# Designing a minibinder for a bacterial O-methyltransferase

The target is a bacterial O-methyltransferase, or possibly one domain of it. The binding site is a mostly helical surface that mixes aromatic and other nonpolar side chains with charged and polar ones.

Target sequence: MARYDGKLLFKLIVDNNYKNAVEIGTSTGHSGIWIAWALSKTGGKLITFEIDERRYRQALENFKAAGLSDYVEARLGNARELVPKLKGEYDFVFSDADKNWYTNYFKVMAPKLKIGGCFTAHNISKHGGYYGTGEFLHYVESLPNFKTSVDDGGGGVSISYKTAKP

Starting binder, 75 residues: DDDDDDDDDDDSKERAITLAMEFLIEFLFDVQDNPSGYGSGLSPEERRKLLRDALKDFLSEEGITLDEFYKEMPR

A model of the two together, with the target as the first chain:
């Protein structure tokens, strides 16, 4: 993950005072640490999902090494099954796994986002892109109740702010 | 010209803590992802110590202690 993208996620959370974050795809915790660090300043918490047990355990160690364990609830499992079961309301989502499911994750999470919250996705390009990401970008850009932009200063991040109920 | 430097000193400390956290993140993943680096074969405890020692050295150049750094991280 590029440093630019980590700083972007951090700034989004701090500037909007987000507190209830979800990350889809923990991996070894790189993006999760940027998000959790921002949440340490807002008093918030991250729920993050990783399907691979080895990456999950490494991520737990990395959160601990960074002093950020209190701001992260890491969950081992298949996000396709676990994310729809999330209860409550959230204000920030970072989608970075299972790129052909970005649209599905968006559709599940959008009703759970507060107005003013945002859904972000990694590795998005305005010129097409990685497998499944072009379809996702087209879909979210078509929605009247979201404002979507792409920040391509790093690896490409779409940012979709919820502006109204559907 | 407003010479209210107390705010500038607080901004400098906050900036130094931000740079220290950025250093910590980069060092952590460089150690993890570099198979020829220092992190190869370390236990989790040894890796945390390596990280803490490197962070302490970085912070000392800014006149900040580890205790001050962790105190600035909300819990």
């Amino acid at each position: 993950m590029a440093r630019y993208d980590g700083k972007l996620l951090f700034k989004l959370i701090v500037d909007n005072n987000y507190k209830n974050a979800v990350e889809i795809g923990t991996s070894t915790g790189h993006s999760g640490i940027w998000i959790a660090w921002a949440l340490s300043k807002t008093g918030g918490k991250l729920i993050t999902f990783e399907i691979d047990e080895r990456r999950y355990r490494q991520a737990l160690e990395n959160f601990k090494a960074a002093g950020l364990s209190d701001y992260v609830e890491a969950r081992l499992g298949n996000a396709r099954e676990l994310v729809p079961k999330l209860k409550g309301e959230y204000d920030f989502v970072f989608s970075d796994a299972d790129k052909n499911w970005y649209t599905n994750y968006f559709k599940v999470m959008a009703p759970k986002l507060k107005i003013g919250g945002c859904f972000t996705a990694h590795n998005i390009s305005k010129h097409g892109g990685y497998y499944g990401t072009g379809e996702f970008l087209h879909y979210v850009e078509s929605l009247p109740n979201f404002k979507t932009s792409v920040d391509d200063g790093g690896g490409g991040v779409s940012i979709s702010y919820k502006t109204a109920k559907p | 010209d407003d010479d209210d430097d107390d705010d500038d000193d607080d901004d400098s400390k906050e900036r130094a803590i931000t740079l220290a956290m950025e250093f910590l993140i980069e060092f952590l993943f460089d150690v993890q992802d570099n198979p020829s680096g220092y992190g190869s074969g370390l236990s989790p405890e040894e890796r945390r110590k390596l990280l803490r020692d490197a962070l302490k050295d970085f912070l000392s150049e800014e006149g900040i202690t580890l205790d001050e750094f962790y105190k600035e991280m909300p819990r």

No experiment stands behind these structures or binding outcomes; all are computed predictions.

The binder's helix 1 lies across the target's I33, W34 and W37, with helices 2 and 3 and the tail contributing further contacts. Every swap is made in the binder, and each variant is built on and compared with the best so far, called the working design.

## Helix 1 and the following loop

In helix 1, E14 forms a salt bridge with the target's K41, while E22 forms one with K7 and rests on W34 and W37. Do E to K at position 14 and E to R at position 22 reduce binding?

Result: Yes, predicted binding falls sharply, and no reliable pose emerges. Both swaps put positive charge beside target lysines, so repulsion is plausible, though their effects cannot be separated.

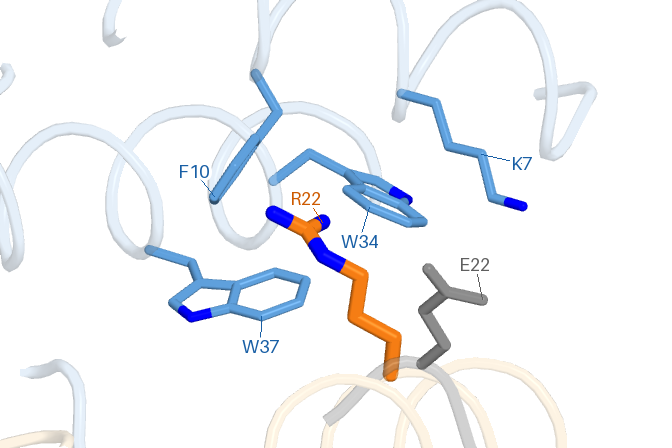
E to R at position 22, overlaid on the earlier pose near the target's K7, W34 and W37, with the old side chain gray, the new one orange and target residues blue. Here and below, any dashes link polar atoms that lie close in one sampled model; the text goes by what most predictions agree on, which may be fewer bonds.

The binder's S43 sits in a loop with no steady target contact. If S to T at position 43 were the only difference, would binding remain the same?

Result: No, it is predicted to increase, and this variant becomes the working design. T43 makes no steady contact either, and the binder's F29 leaves the target's N62. The contacts do not explain the gain.

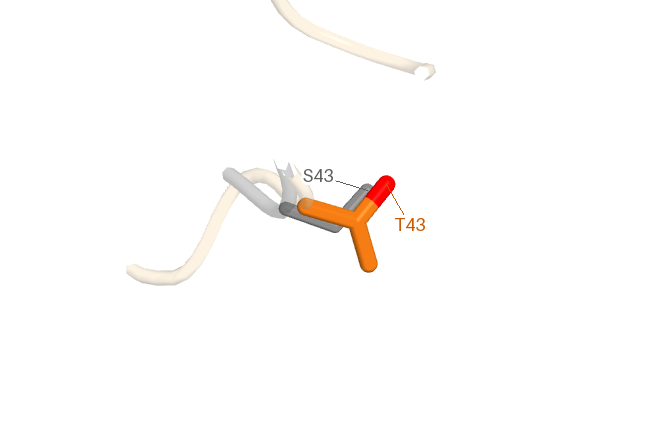
S to T at position 43, with no target residue close enough to draw.

In helix 1, E26 forms a salt bridge with the target's R3, and F29 lies against G29, H30 and I33. How do E to L at position 26 and F to M at position 29 look for binding?

Result: Very poor; predicted binding deteriorates greatly, leaving no trustworthy pose. Losing a charge pair, losing a broad ring, or both could be responsible.

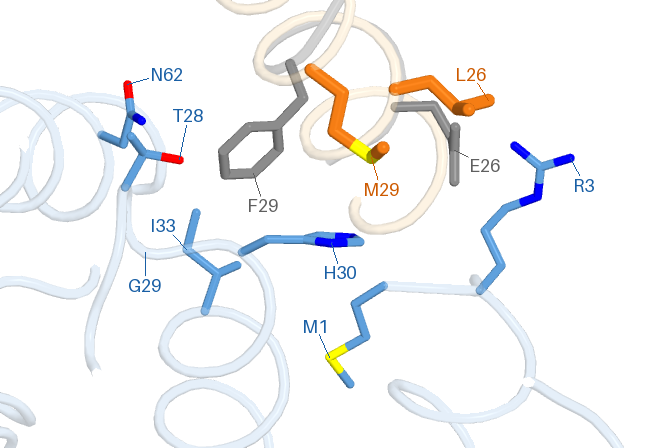
E to L at position 26 and F to M at position 29, near the target's R3, G29, H30 and I33.

The binder's E22 still pairs with the target's K7 beside W34 and W37. Is E to V at position 22 a neutral change for binding?

Result: No, it is predicted to be highly detrimental, and the binder finds no dependable placement. Valine is short and uncharged. Since the arginine variant also fares badly, this position probably needs an acid that can reach the target's K7.

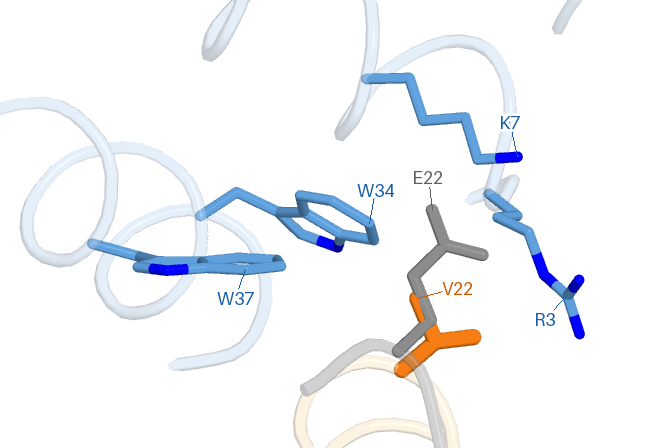
E to V at position 22, near the target's R3, K7, W34 and W37.

Midway along helix 1, I25 nestles against the target's I33, W34 and W37. Does I to M at position 25 reduce binding?

Result: Yes, predicted binding drops steeply, with no credible pose. Methionine is also hydrophobic but longer and more flexible, so it may fit poorly among this design's neighboring side chains.

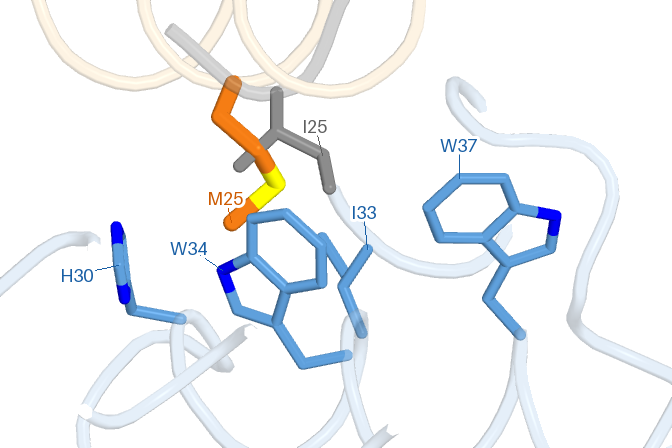
I to M at position 25, near the target's H30, I33, W34 and W37.

## The tail and the hydrophobic face

In the working design, neither the binder's E61 in helix 2 nor P74 in its tail holds a steady target contact. If E to K at position 61 and P to T at position 74 were the only differences, would binding remain the same?

Result: No, it is predicted to increase greatly, and both swaps carry forward. The binder's K61 makes no steady contact, but T74 settles on the target's S40 and Y71. The binder's M73 gains backbone hydrogen bonds to the target's W37 and K41, and F29 regains N62, while E22 and I25 leave W37. Removing proline's rigid ring may let the tail lie closer, although the swaps are not tested separately.

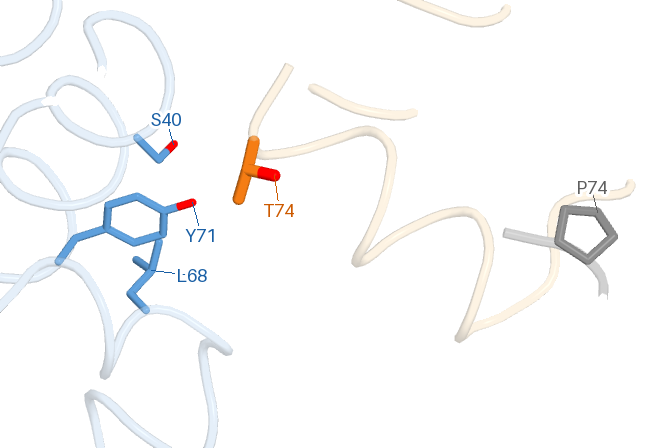
P to T at position 74, with the old binder overlaid on the new pose near the target's S40, L68 and Y71.

The binder's I25 now touches the target's I33 and W34, and F29 spans T28, G29, H30, I33 and N62. How do I to W at position 25 and F to D at position 29 look for binding?

Result: Very poor; modelled binding collapses, and the pose is uncertain. Tryptophan may crowd the interface, while aspartate puts a charge where a nonpolar ring sat.

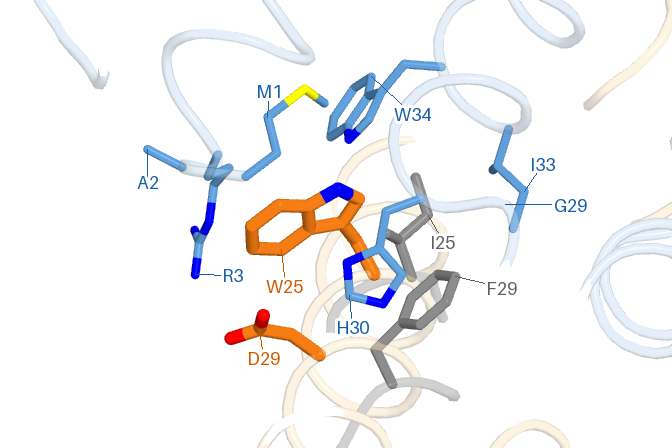
I to W at position 25 and F to D at position 29, near the target's G29, H30, I33 and W34.

Besides the binder's F29 on that patch, R47 in helix 2 grazes the target's Q58, and Y70 in helix 3 rests on G67 and hydrogen-bonds to the A65 backbone. Are F to W at position 29, R to N at position 47 and Y to R at position 70 together neutral?

Result: No, they are predicted to be severely detrimental, with no reliable pose. An oversized ring or the loss of tyrosine's contacts could matter, but no swap can be singled out.

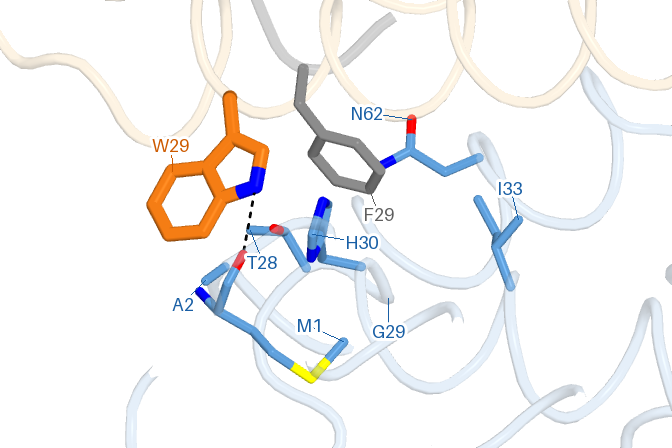
F to W at position 29, near the target's T28, G29, H30, I33 and N62.

In helix 1, M21 leans on the target's W37, and F29 covers the patch around H30. Do M to Y at position 21 and F to M at position 29 reduce binding?

Result: Yes, predicted binding is much weaker, and no convincing pose remains. Both variants with methionine at 29 fare badly, but each has another swap; here tyrosine may be too bulky.

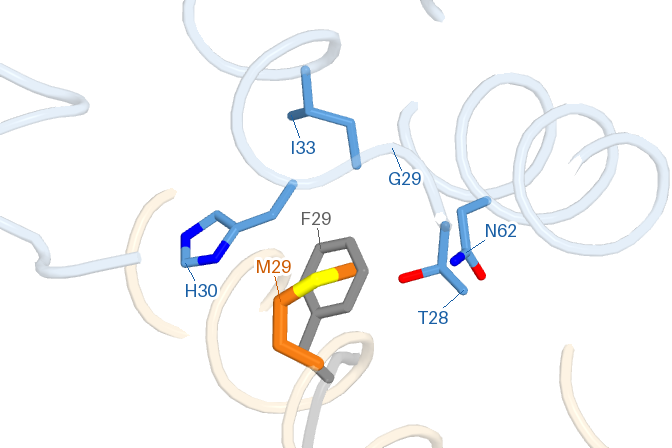
F to M at position 29, near the target's T28, G29, H30, I33 and N62.

The binder's M73, in helix 3, touches the target's G67 and L68 and bonds through its backbone to W37 and K41; T74 sits on S40 and Y71. If M to R at position 73 and T to P at position 74 were the only differences, would binding remain the same?

Result: No, it is predicted to decrease greatly. R73 instead hydrogen-bonds to the target's A66 backbone, P74 keeps only S40, and the binder's R75 loses its backbone bond to K41. The tail appears dislodged, and a new bond from the binder's R47 to the target's N62 does not compensate.

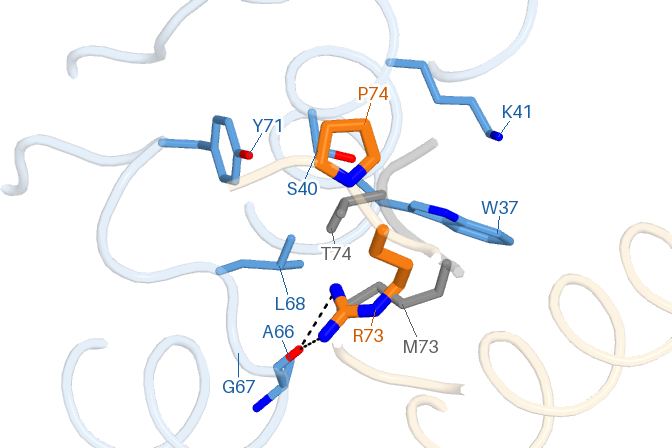
M to R at position 73 and T to P at position 74, near the target's W37, S40, K41, A66 and Y71.

## The edges of the interface

In helix 1, Q32 hydrogen-bonds to the target's T28 and N62 and lies against T28 and Q58; the binder's R47 brushes Q58. How do Q to T at position 32 and R to S at position 47 look for binding?

Result: Poor; predicted binding deteriorates. T32 only skims the target's Q58 and N62, and S47 has no steady contact, though the binder's Y70 gains A66. Threonine is probably too short to make glutamine's bonds.

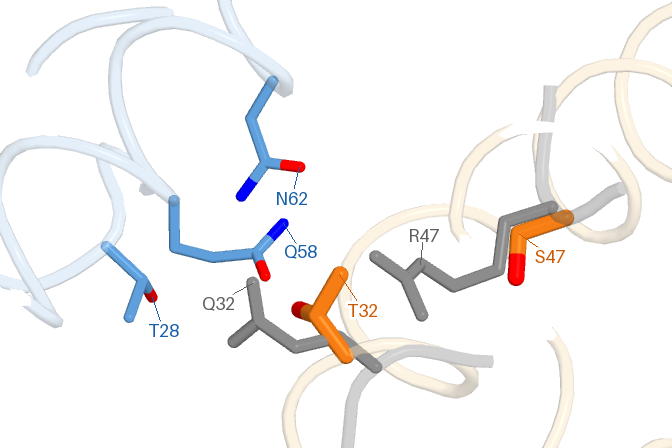
Q to T at position 32 and R to S at position 47, near the target's T28, Q58 and N62.

In the binder, T18 in helix 1 just reaches the target's W37, loop residue G37 has no steady contact, and M73 touches the target's G67 and L68. Are T to E at position 18, G to R at position 37 and M to V at position 73 together neutral?

Result: No, they are predicted to be beneficial, and all join the working design. E18 and V73 both press against the target's W37, and V73 keeps the backbone bonds to W37 and K41. The binder's R37 has no steady contact, and Q32 leaves the target's Q58. Fuller coverage of the tryptophan may explain the shared gain.

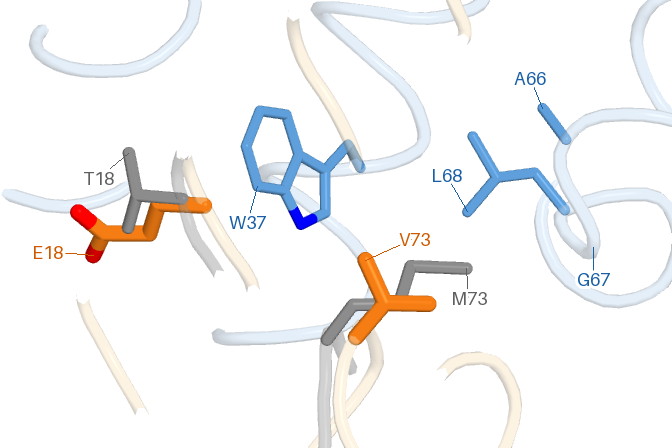
T to E at position 18 and M to V at position 73, near the target's W37, G67 and L68.

The binder's K49 in helix 2 has no steady contact, while T74 rests on the target's S40 and Y71. Do K to E at position 49 and T to P at position 74 reduce binding?

Result: Yes, predicted binding falls a long way. E49 has no steady contact, and P74 keeps only the target's Y71. The binder's V73 and Y70 lose their bonds to the target's W37 and A65, and its R48 approaches the like-charged K64. Proline again accompanies a looser tail, making it the likelier cause, though it is never swapped alone.

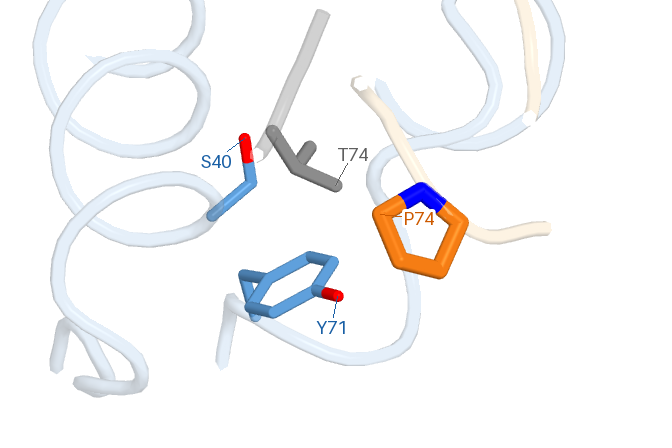
T to P at position 74, with the old binder overlaid on the new pose near the target's S40 and Y71.

## Along the face of helix 1

The binder's M21 touches the target's W37 and L68, and Q32 bonds to T28 and N62. If M to N at position 21 and Q to H at position 32 were the only differences, would binding remain the same?

Result: No, a large decrease is predicted. N21 keeps only the target's W37, and H32 touches T28 without either hydrogen bond. The binder's L24 and Y70 also lose their hold on the target's A65 to G67 stretch. Asparagine probably suits this nonpolar spot poorly, and histidine seems unable to mimic glutamine.

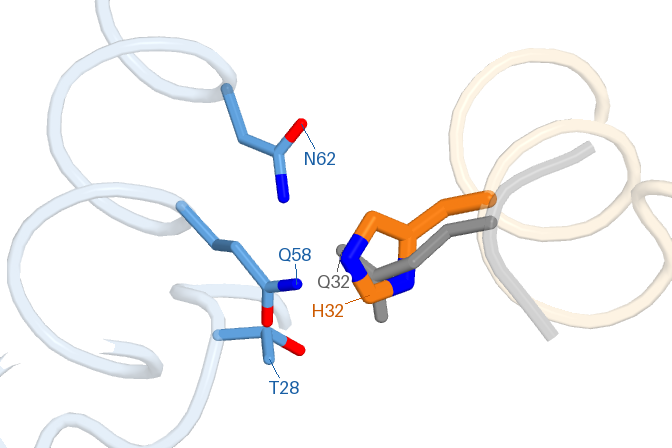
Q to H at position 32, near the target's T28, Q58 and N62.

The binder's M21, I25 and F29 form a stripe running from the target's L68 and W37, over I33 and W34, to H30 and T28. How do M to I at position 21, I to M at position 25 and F to L at position 29 look for binding?

Result: Unremarkable, with predicted binding about unchanged, so the working design stays. I21 touches the target's I33 and W37, M25 spans H30, I33 and W34, and L29 keeps only H30. The binder's R47 bonds to the target's N62 in place of Q32. Methionine at 25 does badly alone in an earlier design; here its smaller neighbors may make room.

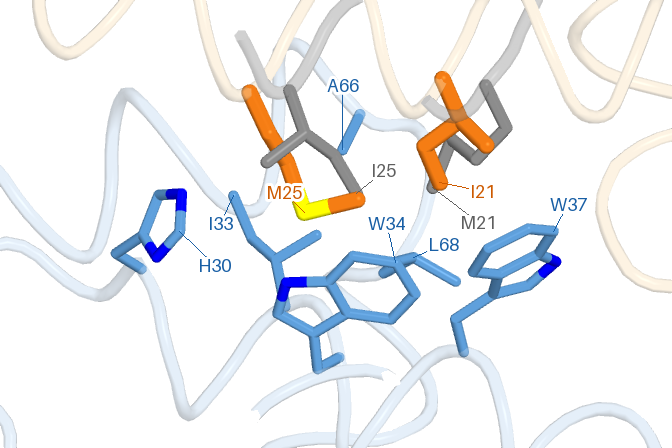
M to I at position 21 and I to M at position 25, near the target's H30, I33, W34 and W37.

The binder's I25 sits on the target's I33 and W34, and its terminal R75 bonds through the backbone to K41. Are I to S at position 25 and R to W at position 75 together neutral?

Result: No, they are predicted to be strongly detrimental. S25 touches the target's W34 and W37 but loses I33, while W75 merely grazes S40 and K41. The binder's E18, M21 and F29 also shed contacts. A small polar residue probably underfills the hydrophobic center, and the weakened tail may add to the loss.

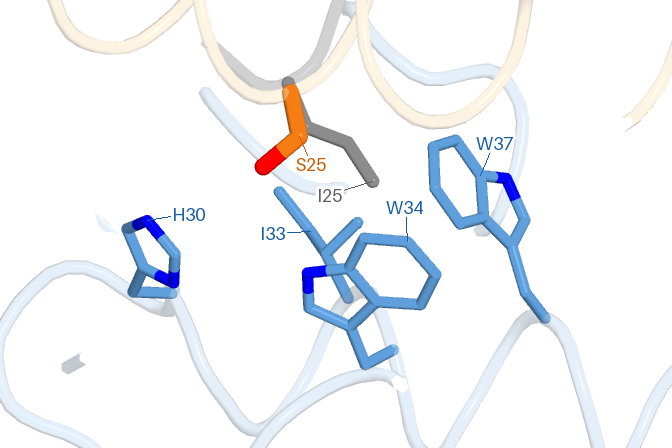
I to S at position 25, near the target's H30, I33, W34 and W37.

## What this target wants

The best design carries E18, R37, T43, K61, V73 and T74. It is predicted to bind far better than the start, with a confidently modelled interface.

Final sequence: DDDDDDDDDDDSKERAIELAMEFLIEFLFDVQDNPSRYGSGLTPEERRKLLRDALKDFLSKEGITLDEFYKEVTR

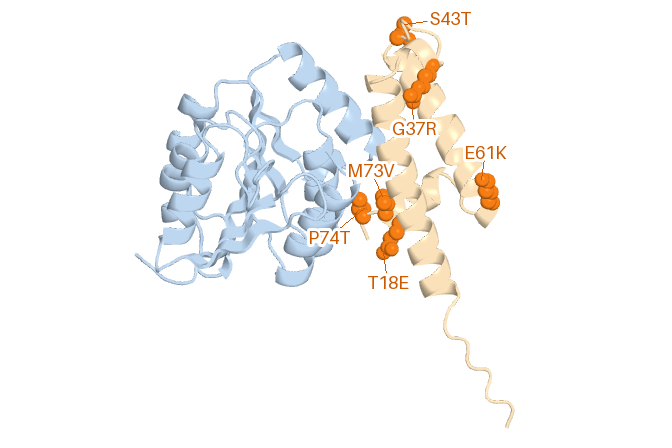
The whole final complex, with the target pale blue, the binder pale orange and side chains that differ from the start as orange spheres.

The predictions favor a nonpolar stripe on binder helix 1: M21, I25 and F29 over the target's W37, W34, I33 and H30, supported by L24 and L28. Another aliphatic combination can match it, so these positions are best chosen together. Variants with polar residues or larger rings at 21, 25 or 29 fare badly, though always alongside other swaps.

Around that stripe, the predictions favor acids at binder positions 22 and 26 facing the target's K7 and R3, with the clearest evidence at 22, and glutamine at 32 reaching T28 and N62. Positive charge facing the target's lysines is best avoided.

At the binder's far end, they favor Y70 against the target's A65 and G67, a nonpolar residue at 73 joining E18 on W37, and threonine at 74 on S40 and Y71. Proline at 74 is disfavored, probably because the tail must lie close enough for its backbone to bond with the target's W37 and K41.